Q: The target is 4a-hydroxytetrahydrobiopterin dehydratase from Paenibacillus: MQFMEEELREQVSKLEGWKLEQDTLVRKYMFNEYMKGIAFVDEVAAISEAFEHHPHITVDYKTVFLRLSAAEEEGLTALDIRQAHEFNEAFEKNR

The starting antibody Fv, numbered sequentially along each chain, is: VH: QVQLVQSGAEVKKPGASVKVSCKAFGYTFTGHIIHWVRQAPGQGLEWVGWILPLRGVTRYAQKFQGRVTMTRDTSISTAYMELSRLRSDDTAVYYCARMPESDNPKEKDYWGQGTMVTVSS VL: DIQMTQSPSSVSASVGDRVTIACQASQSVIYFLNWYQQRPGKAPQLLIYKASSLYSGVPSRFSGSGSGTDFTLTINSLQPEDFATYYCQQLLKSPFTFGGGTKLEIK

In silico complex, binder last:
Amino acid sequence: MQFMEEELREQVSKLEGWKLEQDTLVRKYMFNEYMKGIAFVDEVAAISEAFEHHPHITVDYKTVFLRLSAAEEEGLTALDIRQAHEFNEAFEKNR
Amino acid sequence: QVQLVQSGAEVKKPGASVKVSCKAFGYTFTGHIIHWVRQAPGQGLEWVGWILPLRGVTRYAQKFQGRVTMTRDTSISTAYMELSRLRSDDTAVYYCARMPESDNPKEKDYWGQGTMVTVSS
Amino acid sequence: DIQMTQSPSSVSASVGDRVTIACQASQSVIYFLNWYQQRPGKAPQLLIYKASSLYSGVPSRFSGSGSGTDFTLTINSLQPEDFATYYCQQLLKSPFTFGGGTKLEIK
């Protein structure tokens, strides 16, 4: 079930580096070393398997882009916000 | 028949370490997050952290950062929580738990039976 | 950290009563809020996930409501087996904190 639009927008505003493009959460992650970005992608994949919701991942050398579409047909949910938080923590561990 | 079986009770002195095990049965161990939750006698539940056995990804509550280490051995489907520099206020029952992380509620939560850790002089 | 405050800390009620337990978060958790039942000497069990979704196999007399910061667990027509302690937990943002618990005693 989609949460109230105002509450969702507030939570997205608190997600460091994430932006809402229509119903898709997007973030760019930049690394000083290519292999740090690969290690980050590995953690993103493991988290995504556990959440049964997988972002589109683009690796452009030392830059990783994540696009996380809504897990529910009716738009973004608290689970999507939770998952984005986990990805940010993965970035902090691998940067 | 999903089951989490924990190691037995431990008695420790302040300053020591304890390592509690949680052996998983009846499911693909690597596919699910294991949470660790503790409960001091007569008190409420306190989240300690989690481990994702796939790749060994961990998250710890800040209160335990630097004292807790969560690991796993995928060959025997076992998760571990090690807590170091024990204090008397670490006395608690420690639970491991598997909780559904997706929006599909086909699987229930599963909790180990709990491991009593007593820290006393 | 997101603090979770439960009220009341304990309640005594009779079989057949309607009981309401409140949980308040120090900041919004949207609807990422679970309710657990813990019987004496046992591990907790999930009752409600996502604030209002009744977990499979849980009796329909249990219901959850609320979003944002204010949440409620309701037990309609209390039964003897409902004697337990009830906890809320937010799972939006680590650490995934629990409320202090509400002990339900059957008269």

All structures and effects of swaps here are computed predictions, not measurements. What does tyrosine in place of heavy-chain Trp50, in CDR-H2, do?

A: Computed binding stays about level, so the parent keeps tryptophan. Both rings rest against the target's Glu86, and tyrosine adds a hydrogen bond to it without any net benefit.

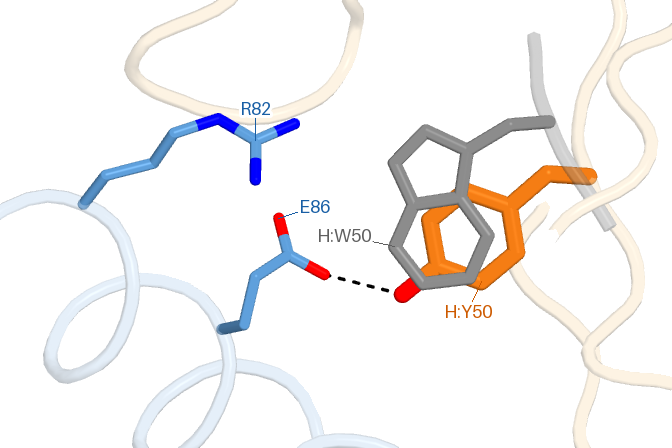
Tyrosine (orange) in place of heavy-chain Trp50 (gray), with target Arg82 and Glu86 (blue). Throughout, dashed lines are the polar contacts of just the one model drawn; the text goes by what most predictions agree on, which may be fewer bonds.

Q: And asparagine in place of heavy-chain Arg59, in the same loop?

A: The modelled interaction gets far weaker, and arginine stays. It forms a salt bridge with the target's Glu86, hydrogen-bonds to that residue's backbone and lies against Glu89. The mutant cannot be placed reliably, probably because short, neutral asparagine supplies neither the reach nor the charge.

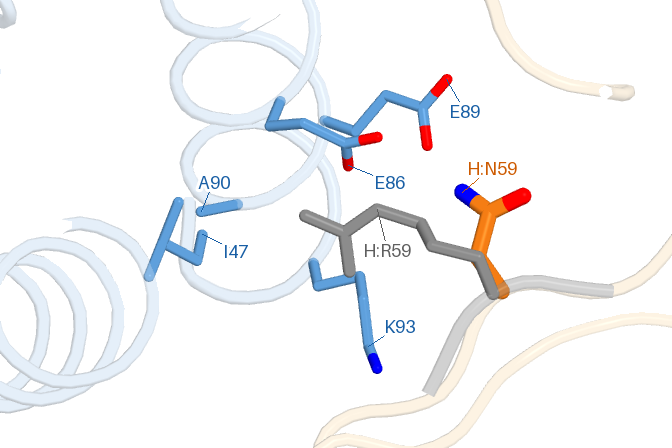
Asparagine in place of heavy-chain Arg59, overlaid on the parent's pose, with target Glu86, Glu89 and Lys93.

Q: What about tryptophan in place of light-chain Phe32, with lysine in place of light-chain Leu92?

A: The predicted effect is strongly negative, so both are dropped. Phe32 in CDR-L1 touches the target's Ala78 and Arg82, while Leu92 in CDR-L3 touches its Ile81 and Arg82. No dependable pose emerges. Tryptophan may crowd the patch, or lysine may repel Arg82.

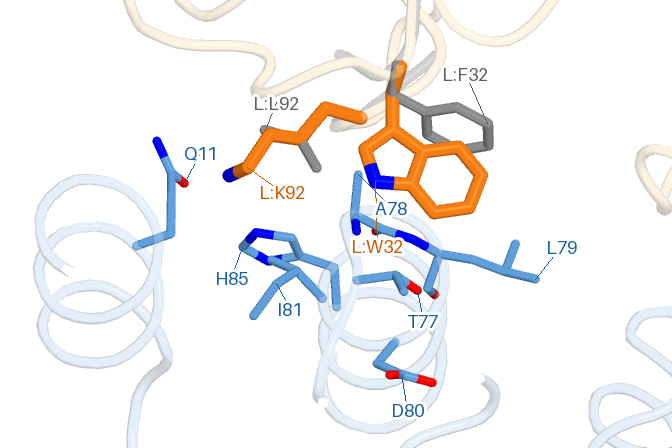
Tryptophan and lysine in place of light-chain Phe32 and Leu92, overlaid on the parent's pose, with target Ala78, Ile81 and His85.

Q: How does tyrosine in place of light-chain Phe96, in CDR-L3, fare?

A: Computed binding goes up, and this mutant becomes the parent. Phenylalanine leans on the target's Arg82, whereas tyrosine hydrogen-bonds to its Glu86, as light-chain Ser94 now does too. The added hydroxyl seems a good partner for that carboxylate.

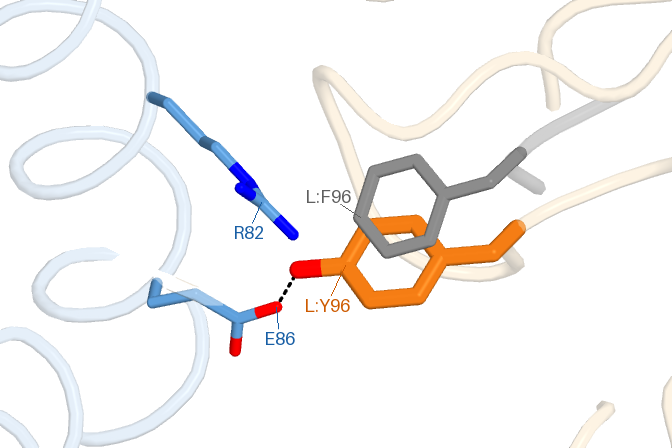
Tyrosine in place of light-chain Phe96, with target Arg82 and Glu86.

Q: Suppose glycine goes in place of both heavy-chain Leu54 and light-chain Ser94?

A: Computed binding goes down sharply, and the parent stands. Leu54 in CDR-H2 covers the target's Ala46 and Glu49, and Ser94 in CDR-L3 bonds to its Glu86. Glycine removes both side chains and may loosen the loops, but the mutant's pose is uncertain and neither swap can be singled out.

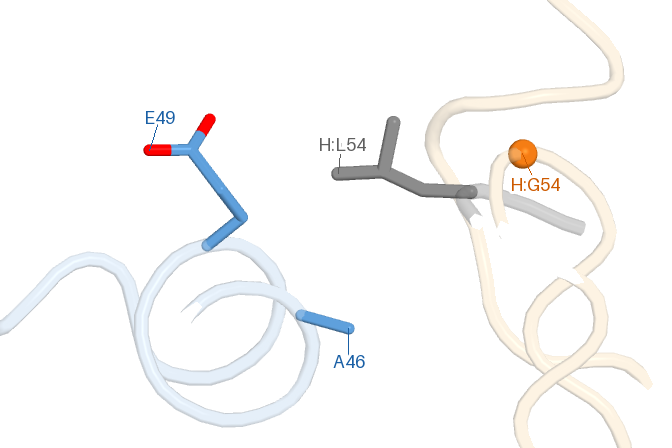
Glycine in place of heavy-chain Leu54, with target Ala46 and Glu49.

Q: What happens with valine in place of light-chain Lys93?

A: The modelled interaction becomes much weaker, so lysine remains. This CDR-L3 residue lies against the target's His85. Short, branched valine may fail to reach it or may distort the loop, though there is no trustworthy pose to check.

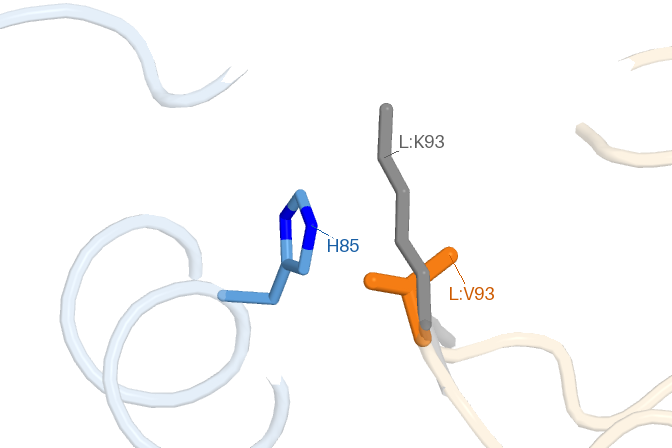
Valine in place of light-chain Lys93, overlaid on the parent's pose, with target His85.

Q: In CDR-H2, what about isoleucine in place of heavy-chain Leu52 and lysine in place of heavy-chain Arg59?

A: The pair has a large negative predicted effect and is discarded. In the parent, Leu52 covers the target's Ala46 and Ala50, and Arg59 now bridges its Glu43 and Glu86. The mutant's placement is unresolved. Lysine keeps the charge but may not span both acids, and isoleucine's different branching could also hurt.

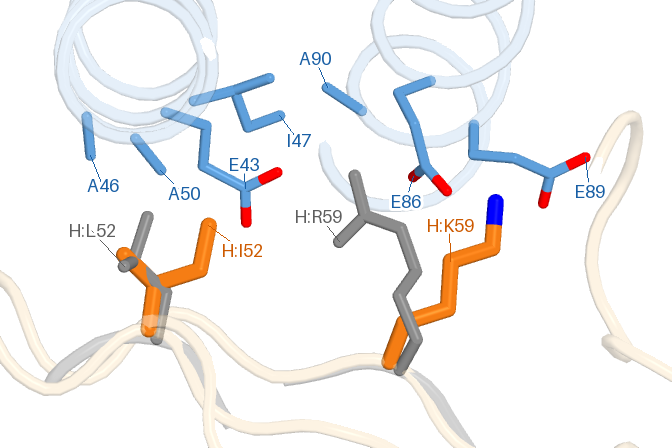
Isoleucine and lysine in place of heavy-chain Leu52 and Arg59, overlaid on the parent's pose, with target Glu43, Ala46, Ala50 and Glu86.

Q: And isoleucine in place of heavy-chain Pro100, in CDR-H3?

A: The modelled interaction gets stronger, making this the new parent. Either residue only grazes the target's Arg82, so the benefit looks indirect. Heavy-chain Asn104 gains a hydrogen bond and packing with the target's Glu52, while heavy-chain Glu107 no longer sits near that like charge. Removing proline may let the loop settle differently.

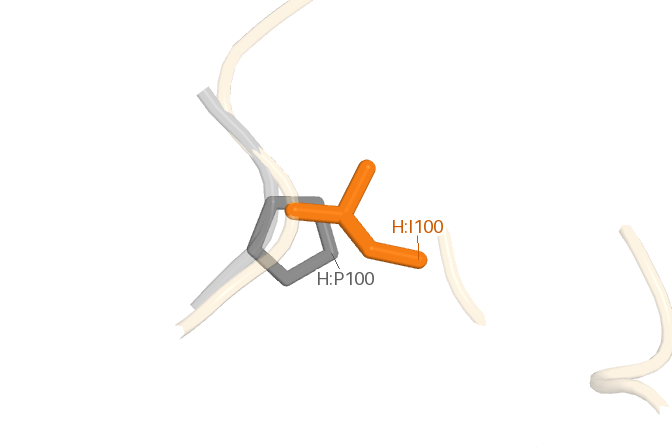
Isoleucine in place of heavy-chain Pro100, with no target residue near enough to draw.

Q: What does valine in place of light-chain Leu92 do?

A: It sends computed binding far down, and leucine is retained. In this parent, leucine touches the target's Arg82 and His85. Valine makes no lasting contact and the binder shifts, suggesting that this spot needs leucine's reach as well as its nonpolar character.

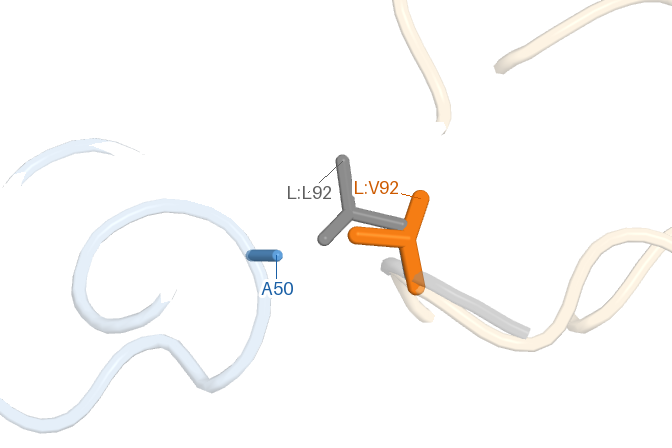
Valine in place of light-chain Leu92, with the parent overlaid on the new pose and target Ala50 drawn.

Q: How about leucine in place of light-chain Ile30, in CDR-L1?

A: The predicted effect is neutral, so isoleucine stays. Both contact the target's Phe3, Gln11, Ala78 and Ile81, and leucine also reaches Glu7. This partly nonpolar patch apparently accepts either shape.

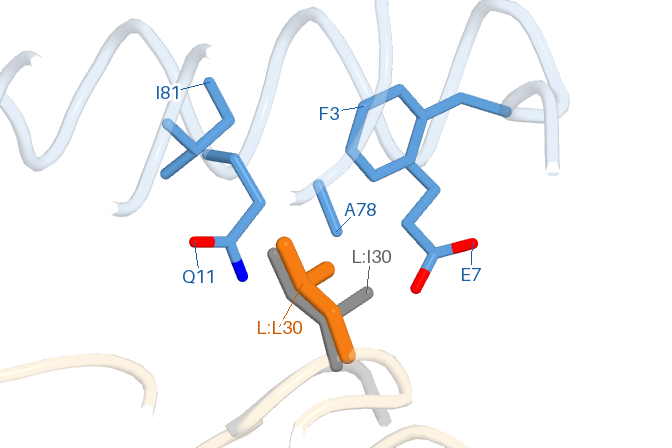
Leucine in place of light-chain Ile30, with target Phe3, Glu7, Gln11, Ala78 and Ile81.

Q: What comes of tyrosine in place of light-chain Ser28, plus isoleucine in place of light-chain Leu91?

A: A far weaker modelled interaction, so neither is kept. Ser28 in CDR-L1 hydrogen-bonds to the target's Glu7 and Gln11, while tyrosine finds no stable partner. Position 91 in CDR-L3 keeps its backbone bond to the target's Arg82, but the pose moves and heavy-chain Trp50 leaves the target's Glu86. Tyrosine's bulk or isoleucine's branching could be responsible.

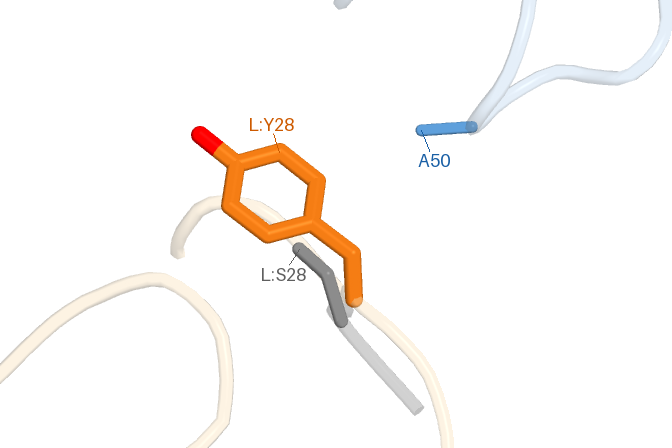
Tyrosine in place of light-chain Ser28, with the parent overlaid on the new pose and target Ala50 drawn.

Q: What if phenylalanine returns in place of light-chain Tyr96?

A: Computed binding goes down, and tyrosine stays. The ring rests on the target's Arg82 again but cannot hydrogen-bond to its Glu86, and heavy-chain contacts with target Ala50, Phe51 and Glu52 are lost. This supports the hydroxyl's value in a second background.

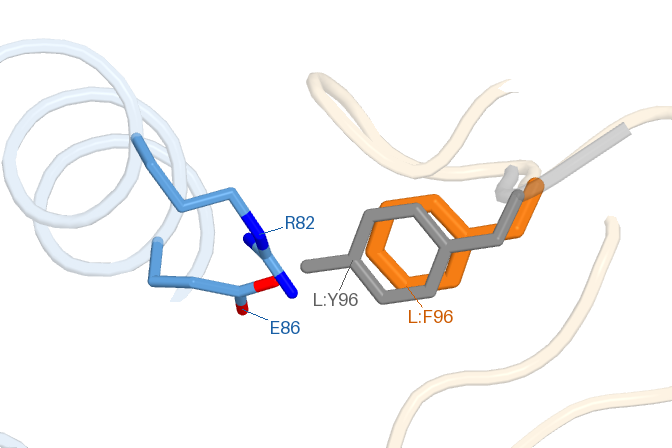
Phenylalanine in place of light-chain Tyr96, with target Arg82 and Glu86.

Q: And glycine in place of heavy-chain Arg55, with aspartate in place of light-chain Tyr31?

A: The predicted effect is positive, and both enter the parent. In CDR-H2, glycine gives up a salt bridge to the target's Asp42 and contact with its Ala46. In CDR-L1, aspartate still touches the target's Met1 but loses its Ala78. Meanwhile, light-chain Tyr96 gains a hydrogen bond to the target's Arg82, and heavy-chain Ile33 reaches the target's Phe51. The local losses do not explain the gain. A better fit elsewhere might, but neither swap can be credited alone.

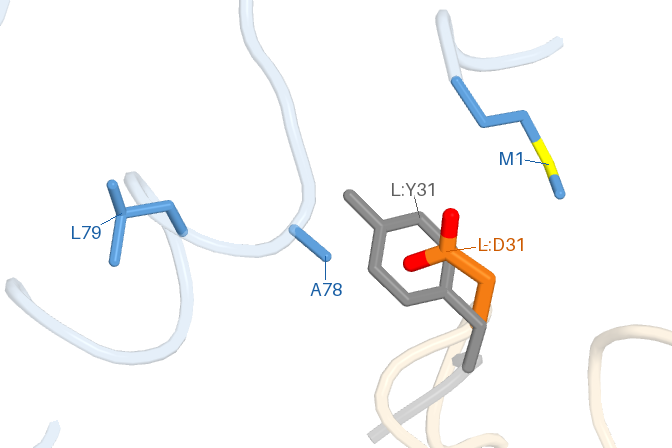
Aspartate in place of light-chain Tyr31, with target Met1, Ala78 and Leu79.

Q: What about methionine in place of heavy-chain Leu52 and alanine in place of heavy-chain Ser102?

A: Together they make the modelled interaction weaker and are left out. Methionine keeps the target's Ala46 and Ala50 and adds Ile47. In CDR-H3, however, serine sits against the target's Phe51 and Glu52, whereas alanine only brushes its Phe51 and Leu79. Heavy-chain Asp103 and Asn104 lose packing too. Those losses may dominate, though methionine could share the blame.

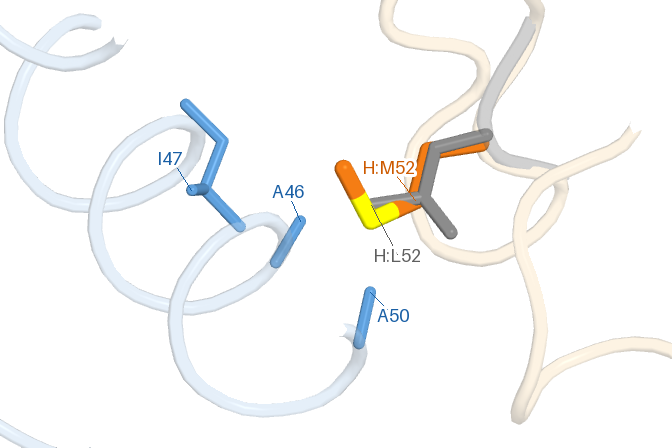
Methionine in place of heavy-chain Leu52, with target Ala46, Ile47 and Ala50.

Q: How does glutamine in place of light-chain Tyr55, in CDR-L2, turn out?

A: Computed binding is essentially unchanged, and the parent stands. Neither residue holds a contact with the target, which probably explains the indifference.

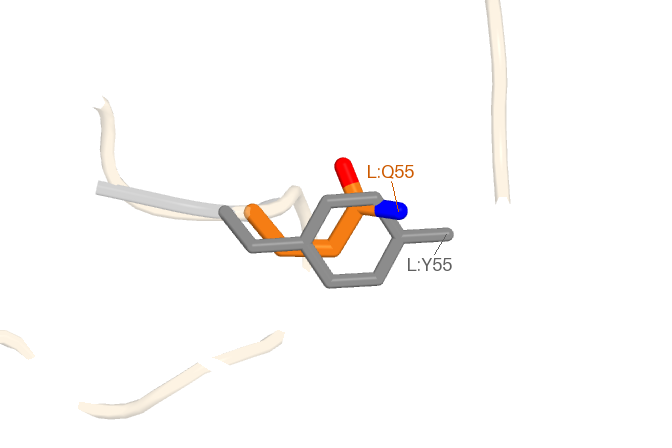
Glutamine in place of light-chain Tyr55, with no target residue near enough to draw.

Q: And aspartate in place of light-chain Ser28, with tyrosine in place of light-chain Phe32?

A: The modelled interaction is about as strong as before, so neither carries forward. Aspartate keeps a hydrogen bond to the target's Gln11 and trades the one to Glu7 for a salt bridge with Lys14, perhaps an even exchange. Tyrosine covers the target's Ala78, Leu79 and Arg82 just as phenylalanine does.

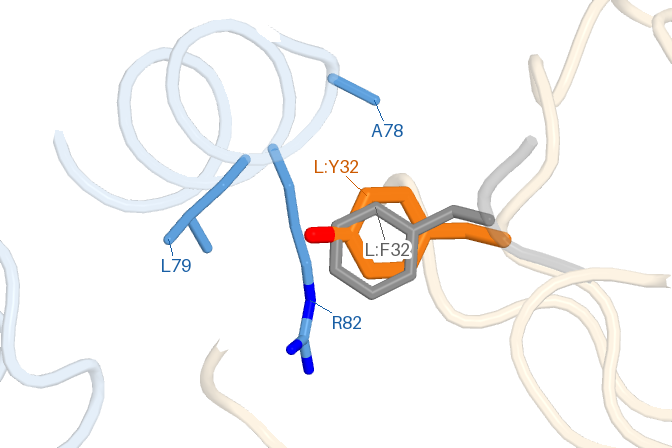
Tyrosine in place of light-chain Phe32, with target Ala78, Leu79 and Arg82.

Q: What does tryptophan in place of light-chain Tyr96 do?

A: Computed binding goes down steeply, so tyrosine remains. Tryptophan presses against the target's Arg82 and Glu86 but loses tyrosine's hydrogen bonds to both. A larger ring appears to be no substitute for a well-placed hydroxyl between these charges.

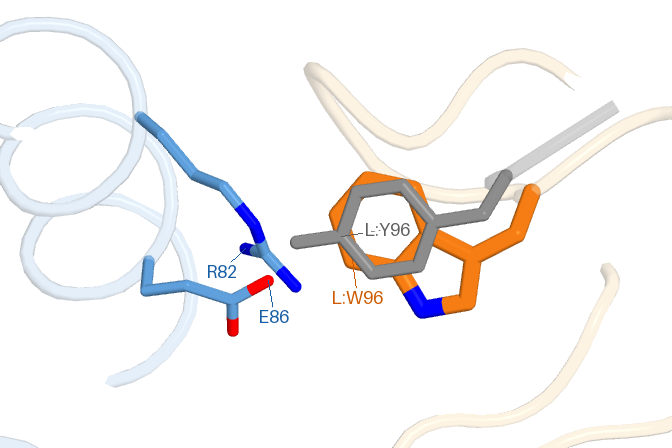
Tryptophan in place of light-chain Tyr96, with target Arg82 and Glu86.

Q: Which design is best overall?

A: The one with isoleucine in place of heavy-chain Pro100, glycine in place of heavy-chain Arg55, aspartate in place of light-chain Tyr31 and tyrosine in place of light-chain Phe96. Its modelled interaction is far stronger than the starting design's, and its interface is confidently predicted.

Its sequence is: VH: QVQLVQSGAEVKKPGASVKVSCKAFGYTFTGHIIHWVRQAPGQGLEWVGWILPLGGVTRYAQKFQGRVTMTRDTSISTAYMELSRLRSDDTAVYYCARMIESDNPKEKDYWGQGTMVTVSS VL: DIQMTQSPSSVSASVGDRVTIACQASQSVIDFLNWYQQRPGKAPQLLIYKASSLYSGVPSRFSGSGSGTDFTLTINSLQPEDFATYYCQQLLKSPYTFGGGTKLEIK

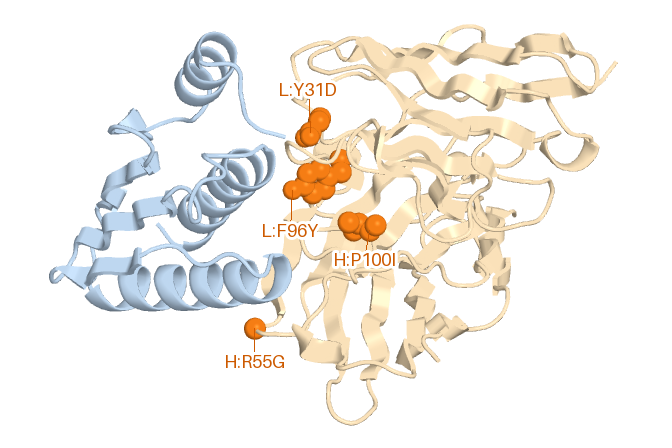
The whole final complex, with the target pale blue, the binder pale orange and side chains that differ from the start as orange spheres.

Q: So what does this target want from a binder?

A: The predictions favor precise polar partners for its Arg82 and Glu86. Light-chain Tyr96 hydrogen-bonds to both, heavy-chain Arg59 bridges target Glu43 and Glu86, and heavy-chain Glu101, which no mutant varies, pairs with target Arg82. Alongside, they favor the reach of light-chain Leu92 and Lys93, and isoleucine over proline at heavy-chain position 100.

There is some latitude: tryptophan or tyrosine at heavy-chain 50, isoleucine or leucine at light-chain 30, and probably phenylalanine or tyrosine at light-chain 32. Heavy-chain Leu52 and Leu54 over the target's alanines and a small polar residue at light-chain 28 look worth keeping, though that evidence comes from paired swaps.

The predictions argue against shortening heavy-chain Arg59, putting valine at light-chain 92 or 93, or using a ring without the hydroxyl at light-chain 96.